# Fitting a helical minibinder to a streptococcal IPExxxVDY family protein

The surface covered by this binder was made mostly of β-strands, with hydrophobic and aromatic side chains lying alongside a cluster of acidic ones. It belonged to an IPExxxVDY family protein from Streptococcus, and the binder was a helical protein of 89 residues. None of the designs was made or assayed, so every structure and outcome here is a prediction.

Target sequence: MLGIELRIAINELVVIDRLLKLLDTSHQIDHSHFFYRNVDMDYSETINWKEYFSTPATGYLHLKRIFLGEYIEDAIIIISGNEDKVDFIIEFQAESLTNKEIKNIKNFILESDMSISDKDIEVFYEEY

Starting binder: SKEARRIKRAFEREVGESYDDPDIREYMKQLHESKNAEELKETLEKIIPILEKDPKFLKLAKVLELMVEYVDKEDGYEEVMEIIAAVVQ

The predicted pose of the binder on its target:
Amino acid sequence: MLGIELRIAINELVVIDRLLKLLDTSHQIDHSHFFYRNVDMDYSETINWKEYFSTPATGYLHLKRIFLGEYIEDAIIIISGNEDKVDFIIEFQAESLTNKEIKNIKNFILESDMSISDKDIEVFYEEY
Amino acid sequence: SKEARRIKRAFEREVGESYDDPDIREYMKQLHESKNAEELKETLEKIIPILEKDPKFLKLAKVLELMVEYVDKEDGYEEVMEIIAAVVQ
């Protein structure tokens, strides 16, 4: 499992919607769980992220494919946080990437004209 | 801490993948209702072997085992409850 964690500034939560658009997620959602105040709801483009993260909250998306410089099938997006911090996390099955491949992924995000800097991006590998 | 972040990411993923199951929803609610570290560990230790019987929940069961181990660390109970609350509430 390869993952990319982006820290989103709490005063710039519109970046969440811009990231979902950048990754070409429209019509690709297989299923979703957006947990909010004891309610499990589906993803909606009308979510008010400031209200959503006014208390600790987690959103989960399973996508048939995403675009990350190339198309990647069967990806997971997690959007979790609270009033102080929000993380946008992309996870998919991949082997270890070279430093060049990691740089290409970061550049795809950085060149997208968002308020995201290199220090806000972490690439990681996880297994249990 | 790095370990807390690792547990948090794994929990969010495995619960998200499993939450359509009504038994999983009930188990997450029971974890959230824990009042202290002892009660949380008792609830986790009850749920883990049930999940281990079903191959589709083995990964979630492993994450809960990491939580049992982490609860005893400095601020571990509070960090685990924060992770659970973000998913259940």

Binder helix 1 supplied much of the starting interface. Its Arg5, Arg9 and Arg13 formed salt bridges with the target's acidic cluster of Glu5, Glu91, Glu122 and Glu126, while its Glu12, Glu17 and Tyr19 lay against the strands. On binder helix 5, Ala86 made backbone hydrogen bonds with target Thr58.

Each mutant was built on the running best, initially this starting design, and compared with it. Below, residues belong to the binder unless marked as the target's.

## Helix 1 along the target's strands

Glu14Phe/Gly16Leu seemed to hurt binding in the prediction. Glu14 had only grazed target Tyr128, as Gly16 had target His33 and Tyr60. Phe14 now rested against target Tyr128, and Leu16 against target Phe35 and Tyr60. However, Arg9 left target Ile89 and switched its salt bridge from target Glu126 to Glu122, so the added packing may have come at the expense of existing contacts.

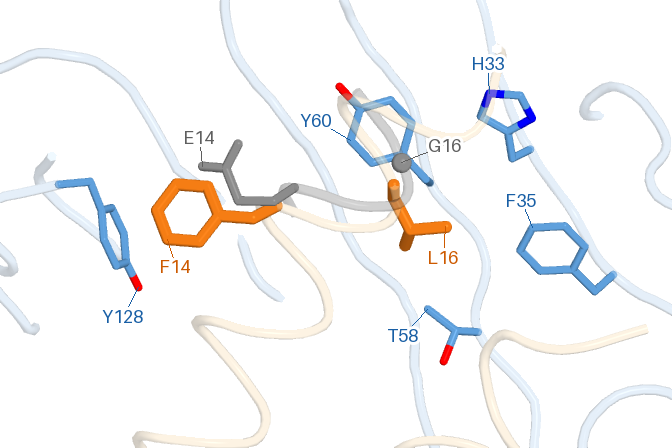
Gly16Leu and Glu14Phe near target Phe35, Tyr60 and Tyr128, with old side chains in gray, new ones in orange and target residues in blue. Dashes in these pictures mark polar contacts in a single prediction; the discussion ignores those that don't recur across predictions.

Arg6Glu/Glu17Trp, modelled with the target, was seemingly a far weaker binder. Glu6 lost the arginine's marginal contacts, and Trp17 kept target Ile76 but exchanged target Tyr60 for Met1. Arg9, Glu12 and Arg13 all lost some packing. Either the bulky indole or the new negative charge near the acidic cluster could have unsettled the helix.

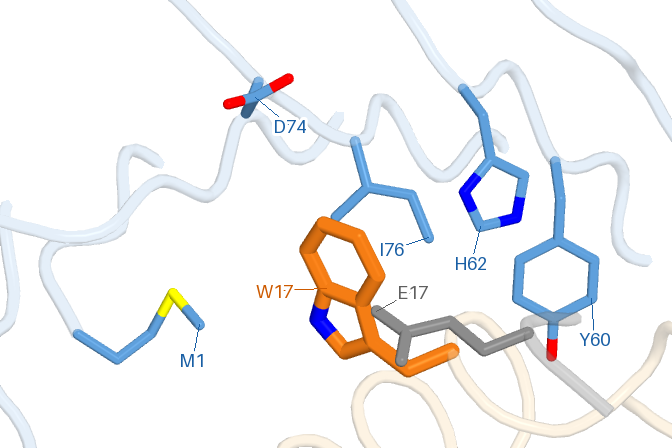
Glu17Trp with target Met1, Tyr60 and Ile76.

For Arg6Lys/Tyr19Trp, predicted affinity was similar to that of the running best. Lys6 stayed peripheral. Trp19 covered target His33, Phe35 and Asp40 as tyrosine had and added a hydrogen bond to that aspartate, while Arg25 lost its salt bridge to it, perhaps an even trade.

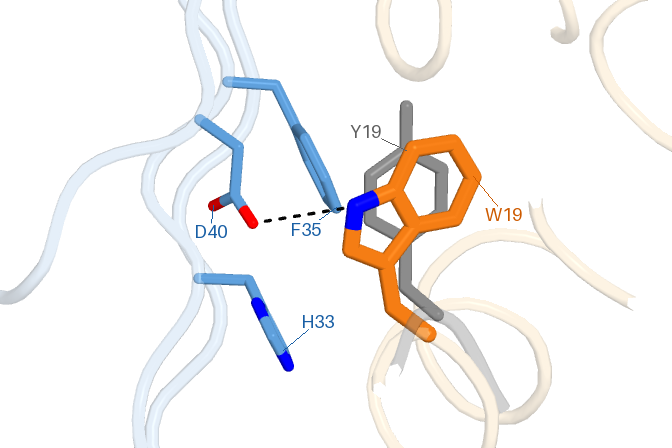
Tyr19Trp with target His33, Phe35 and Asp40.

One would expect Lys8Arg/Glu82Arg to bind about as tightly as the running best. Position 8 swapped a hydrogen bond with target Ser80 for a salt bridge with target Asp87, and position 82, on helix 5, made no lasting contact in either form. Salt bridges compete with water and often bring little net gain.

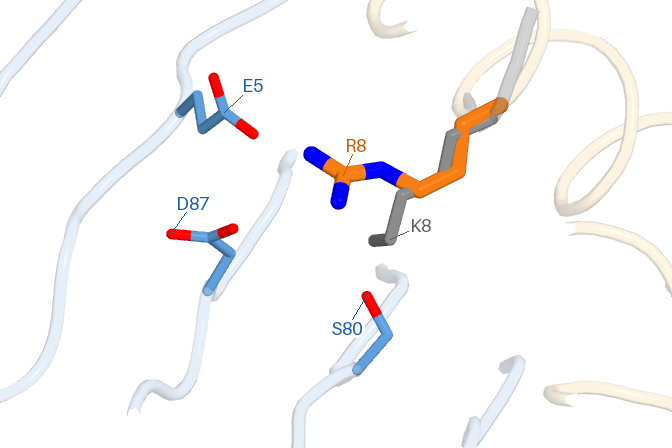
Lys8Arg with target Glu5, Ser80 and Asp87.

## Where helices 1 and 5 meet the target

With Arg5Trp/Val87Ala, predicted target engagement was reduced. Trp5 lay against target Glu5 and Phe124 and hydrogen-bonded to the former, but the arginine's salt bridges to target Glu5 and Glu122 were gone. Ala87 scarcely reached target Phe35 and Thr58, where valine had fitted. Lost charge, lost packing or both may have been responsible.

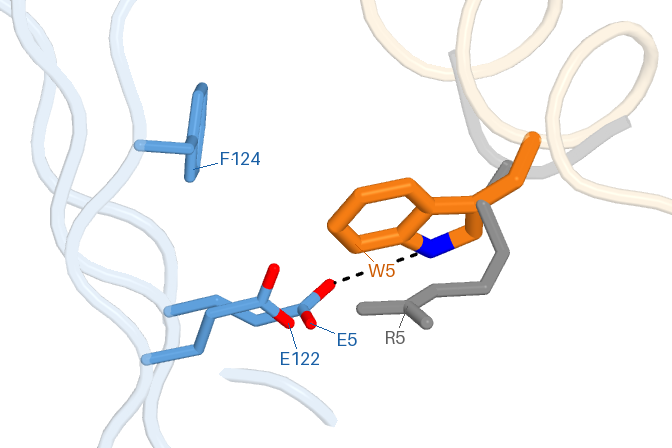
Arg5Trp with target Glu5, Glu122 and Phe124.

Glu12Met/Val87Ile seemed not to matter for predicted binding. Met12 retained the packing against target Thr58 and Ile78, and Ile87 that against target Phe35 and Thr58. Positions 8 and 12 both lost their hydrogen bonds to target Ser80, while Gln89 gained one to the backbone of target Pro56. The bonds to the serine therefore looked replaceable.

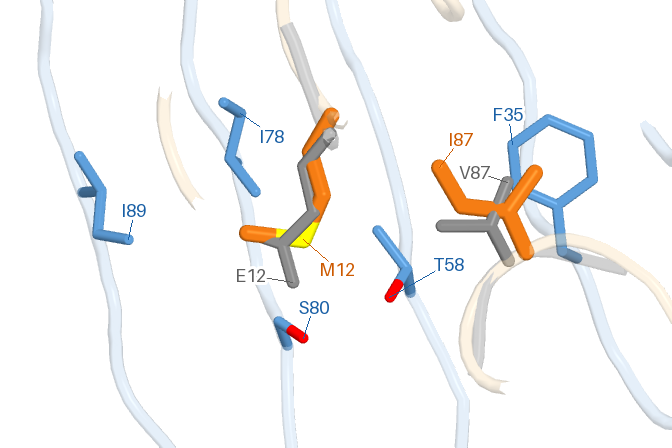
Glu12Met and Val87Ile with target Phe35, Thr58, Ile78 and Ser80.

The modelled Arg6Gln/Gln89Met mutant was seemingly no different as a binder. Gln6, like arginine, only skimmed target Glu126. The terminal residue went from loose contact with target Tyr36, Arg37 and Asn38 to a hydrogen bond with that asparagine. The bond joined two backbones, so it made no direct use of the methionine side chain.

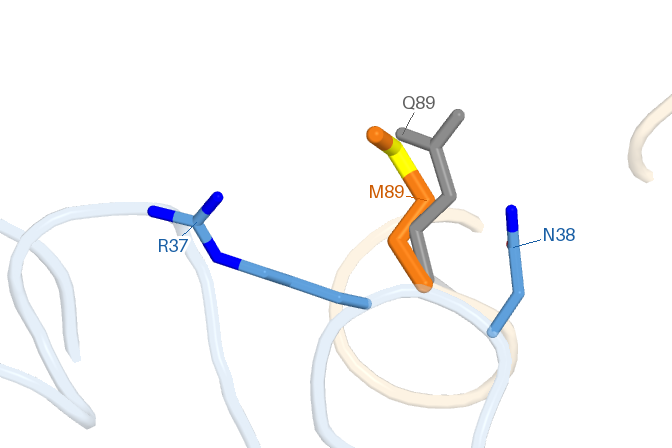
Gln89Met with target Arg37 and Asn38.

## Around the acidic cluster

For Arg6Tyr/Val88Asn, predicted affinity was far lower than that of the running best. The mutant could not be placed reliably on the target. Arg6 had made only glancing contact with target Glu126 and Tyr128, and Val88 no steady contact, so the interface did not explain the result. Asparagine, a poor helix former, may have disturbed helix 5.

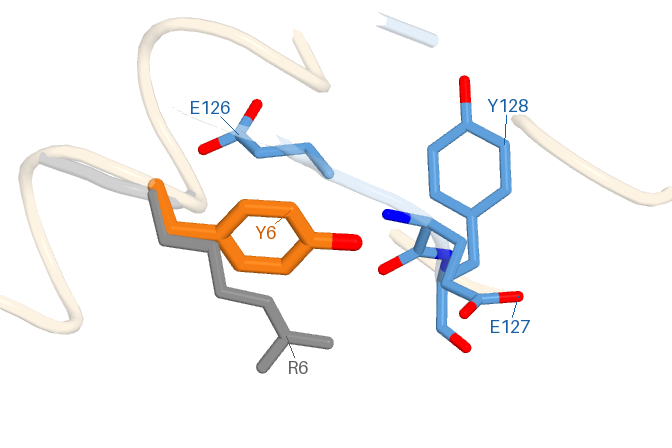
Arg6Tyr, laid onto the earlier design's pose, with target Glu126, Glu127 and Tyr128.

Arg9Lys/Glu17Arg would be expected to bind far more weakly. Its position on the target was also uncertain, leaving no new contacts to interpret. Arg9 had bridged target Glu5 and Glu126 while lying on target Ile89 and Phe124. Lysine keeps the charge but lacks the flat, branching guanidinium group. That may have mattered, as may the charge reversal at position 17, beside target Tyr60 and Ile76.

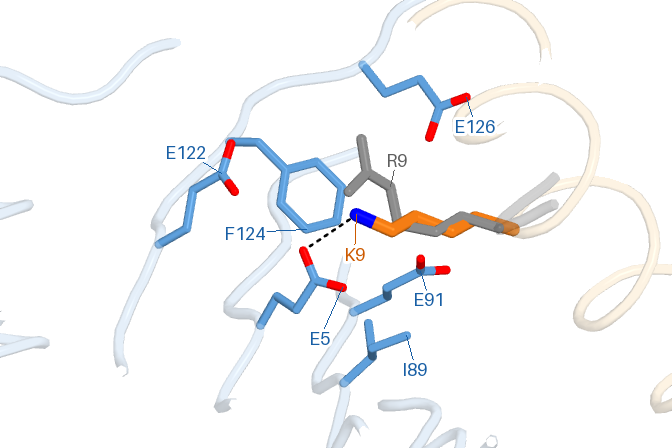
Arg9Lys with target Glu5, Ile89, Phe124 and Glu126.

## The strand surface at target Phe35 and Ile78

Tyr19Phe left computed target engagement comparable to the running best. The ring still covered target His33, Phe35 and Asp40, suggesting that the tyrosine hydroxyl contributed little.

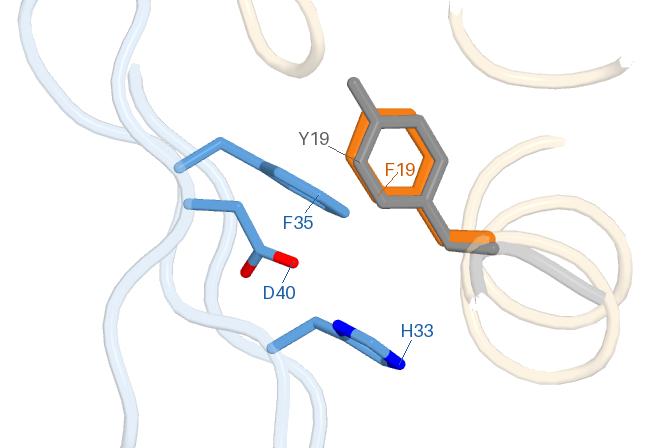
Tyr19Phe with target His33, Phe35 and Asp40.

Arg5Ala/Glu12Lys appeared to harm predicted binding. Ala5 lost the arginine's salt bridges and offered nothing in return. Lys12 preserved the glutamate's contacts with target Thr58, Ile78 and Ser80, but Lys8 lost its hydrogen bond and sat near the like charge of target Lys85. Arg25 also parted from target Asp40. Both mutants lacking Arg5 had now fared worse, hinting that it mattered, although neither isolated it.

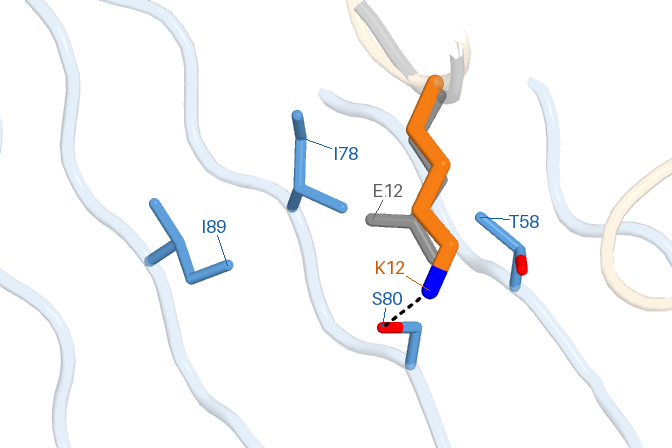
Glu12Lys with target Thr58, Ile78 and Ser80.

Glu12Leu/Ala86Gly, modelled in the complex, was seemingly a stronger binder and became the running best. Leu12 gave up the hydrogen bond to target Ser80 but stayed against target Thr58 and Ile78. Gly86 kept the backbone bonds to target Thr58, and Glu82 gained a hydrogen bond to target Asn82. Leucine is probably cheaper to bury here than a carboxylate. Yet the mutant with nonpolar Met12 had brought no gain, so leucine's shape or the glycine may have contributed.

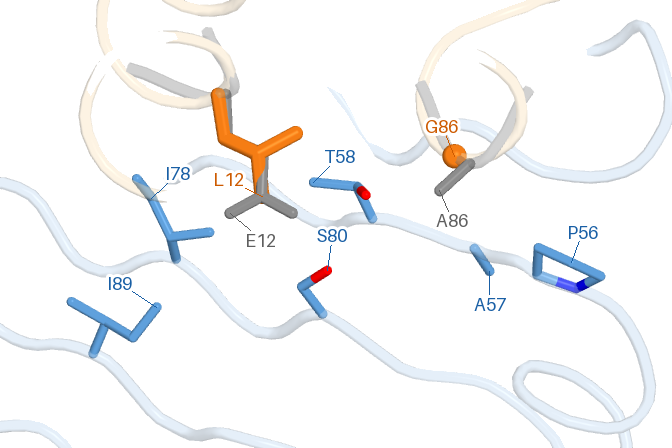
Glu12Leu and Ala86Gly with target Ala57, Thr58, Ile78 and Ser80.

## Helix 1 and the margins of the interface

For Arg9Tyr, predicted affinity was lower than that of the new running best. Tyr9 hydrogen-bonded to target Glu5 and Asp87 and still touched target Ile89, but could not form the arginine's salt bridges. Gly86 also lost its bond to the backbone of target Thr58, and Glu82 its bond to target Asn82. Although Arg6 reached target Glu122, a neutral ring apparently served this acidic site less well.

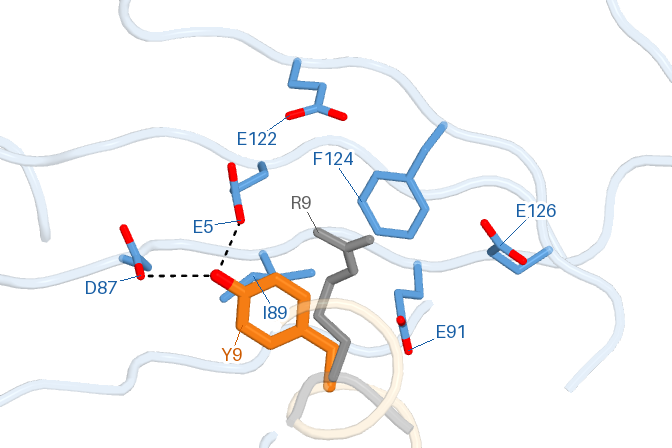
Arg9Tyr with target Glu5, Asp87, Ile89 and Glu126.

One would expect Asn36Ser to bind about as tightly as the running best. This loop position had no persistent contact with the target, whichever small polar side chain it carried.

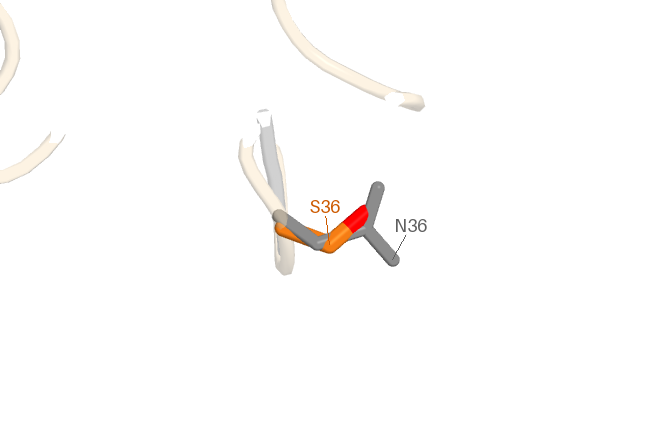
Asn36Ser, with no target residue close enough to be drawn.

After Glu14Asp, modelled target engagement was comparable. Glu14 had no steady contact in the running best, and the shorter aspartate kept the charge while merely brushing target Tyr128.

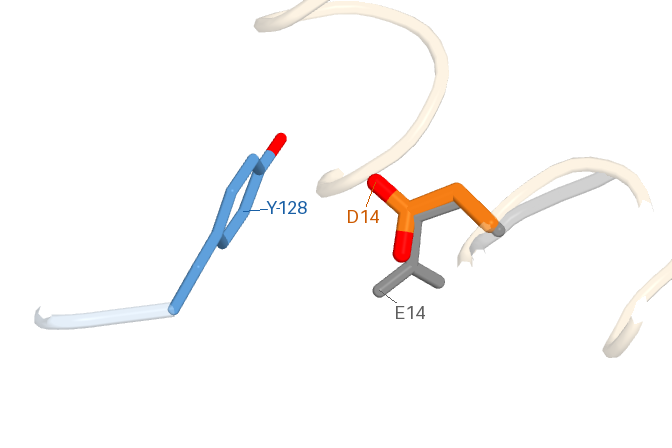
Glu14Asp with target Tyr128.

## Target Phe35 and its neighbouring loop

Tyr19Ala seemed to help predicted binding greatly and was carried forward. Ala19 still touched target His33 and Phe35 but no longer target Asp40. Val15 and Arg25 now settled against target Phe35, and Arg25 hydrogen-bonded to the backbone of target Arg37. A large ring had probably kept these neighbours from approaching, which would also explain why tyrosine, phenylalanine and tryptophan had behaved alike.

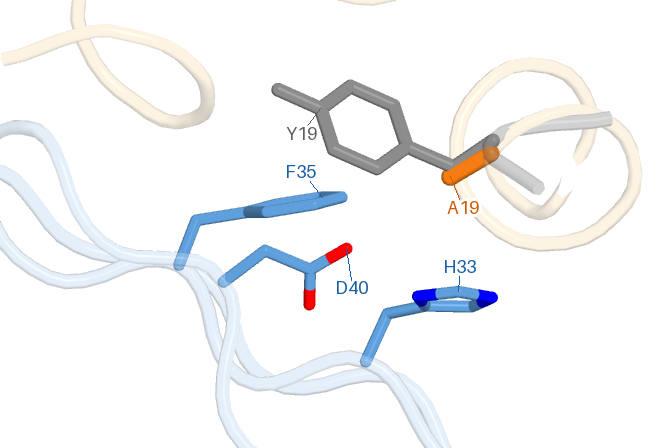
Tyr19Ala with target His33, Phe35 and Asp40.

The modelled Ala19Tyr/Leu58Glu mutant looked a far weaker binder than the new running best. Tyr19 regained target Asp40, and the new contacts of Val15 and Arg25 vanished, consistent with crowding. Position 58, on helix 4, had no steady target contact before or after, but a charge there may also have strained the binder's fold.

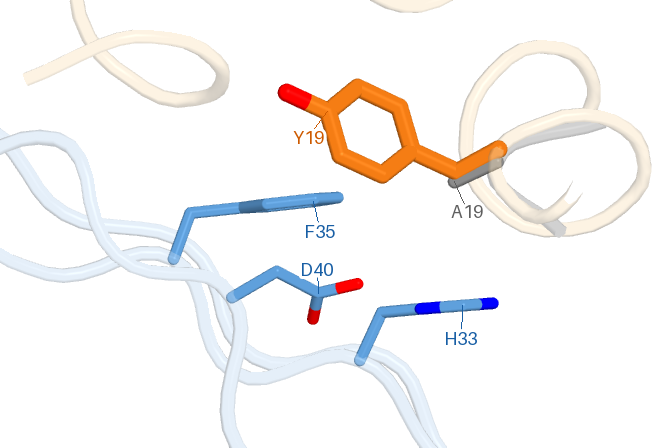
Ala19Tyr with target His33, Phe35 and Asp40.

For Gln89Glu, computed affinity was similar to that of the running best. Glu89 kept the backbone hydrogen bond that glutamine had by then formed with target Arg37, and added contact with target Pro56. Again, the terminal side chain seemed to matter little.

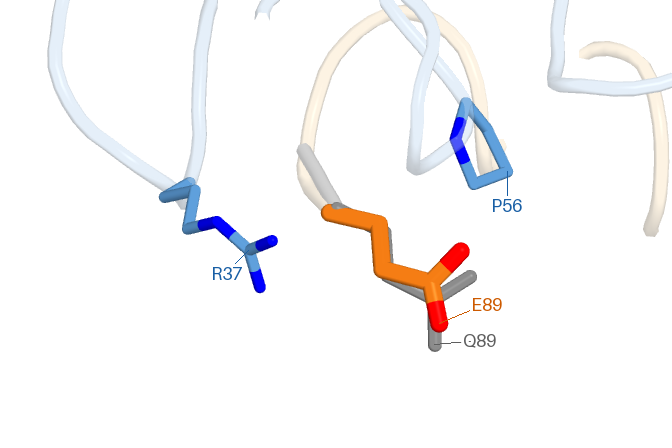
Gln89Glu with target Arg37 and Pro56.

## The interface as a whole

The overall best design carried Glu12Leu/Tyr19Ala/Ala86Gly. It was predicted to bind far better than the start, and its interface was modelled with confidence.

Final binder: SKEARRIKRAFLREVGESADDPDIREYMKQLHESKNAEELKETLEKIIPILEKDPKFLKLAKVLELMVEYVDKEDGYEEVMEIIAGVVQ

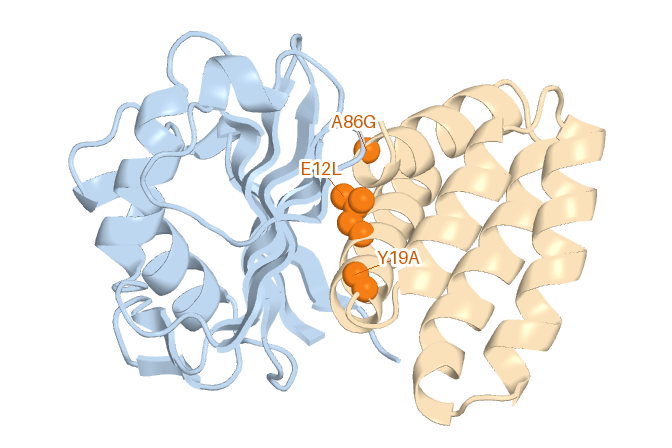
The final complex, with the target in pale blue, the binder in pale orange and side chains that differ from the start as orange spheres.

The predictions favored arginines at binder positions 5, 9 and 13, facing the target's acidic cluster. The evidence was most direct for Arg9, while Arg13 was never varied. They also favored Leu12 over target Thr58 and Ile78, together with Gly86, whose backbone bonded to that threonine. The clearest preference was for a small residue at position 19, where alanine apparently let Val15 and Arg25 close around target Phe35. Keeping Glu17, and valine or isoleucine at position 87, looked prudent, though only paired changes tested them.

The predictions argued against an aromatic ring at position 19, against replacing Arg5 or Arg9, and against adding bulk at positions 14 and 16 together. Less certainly, they disfavored polar replacements for Leu58 and Val88. Overall, they favored a binder that met the acidic cluster with arginine and used compact, nonpolar side chains to lie close against the strands.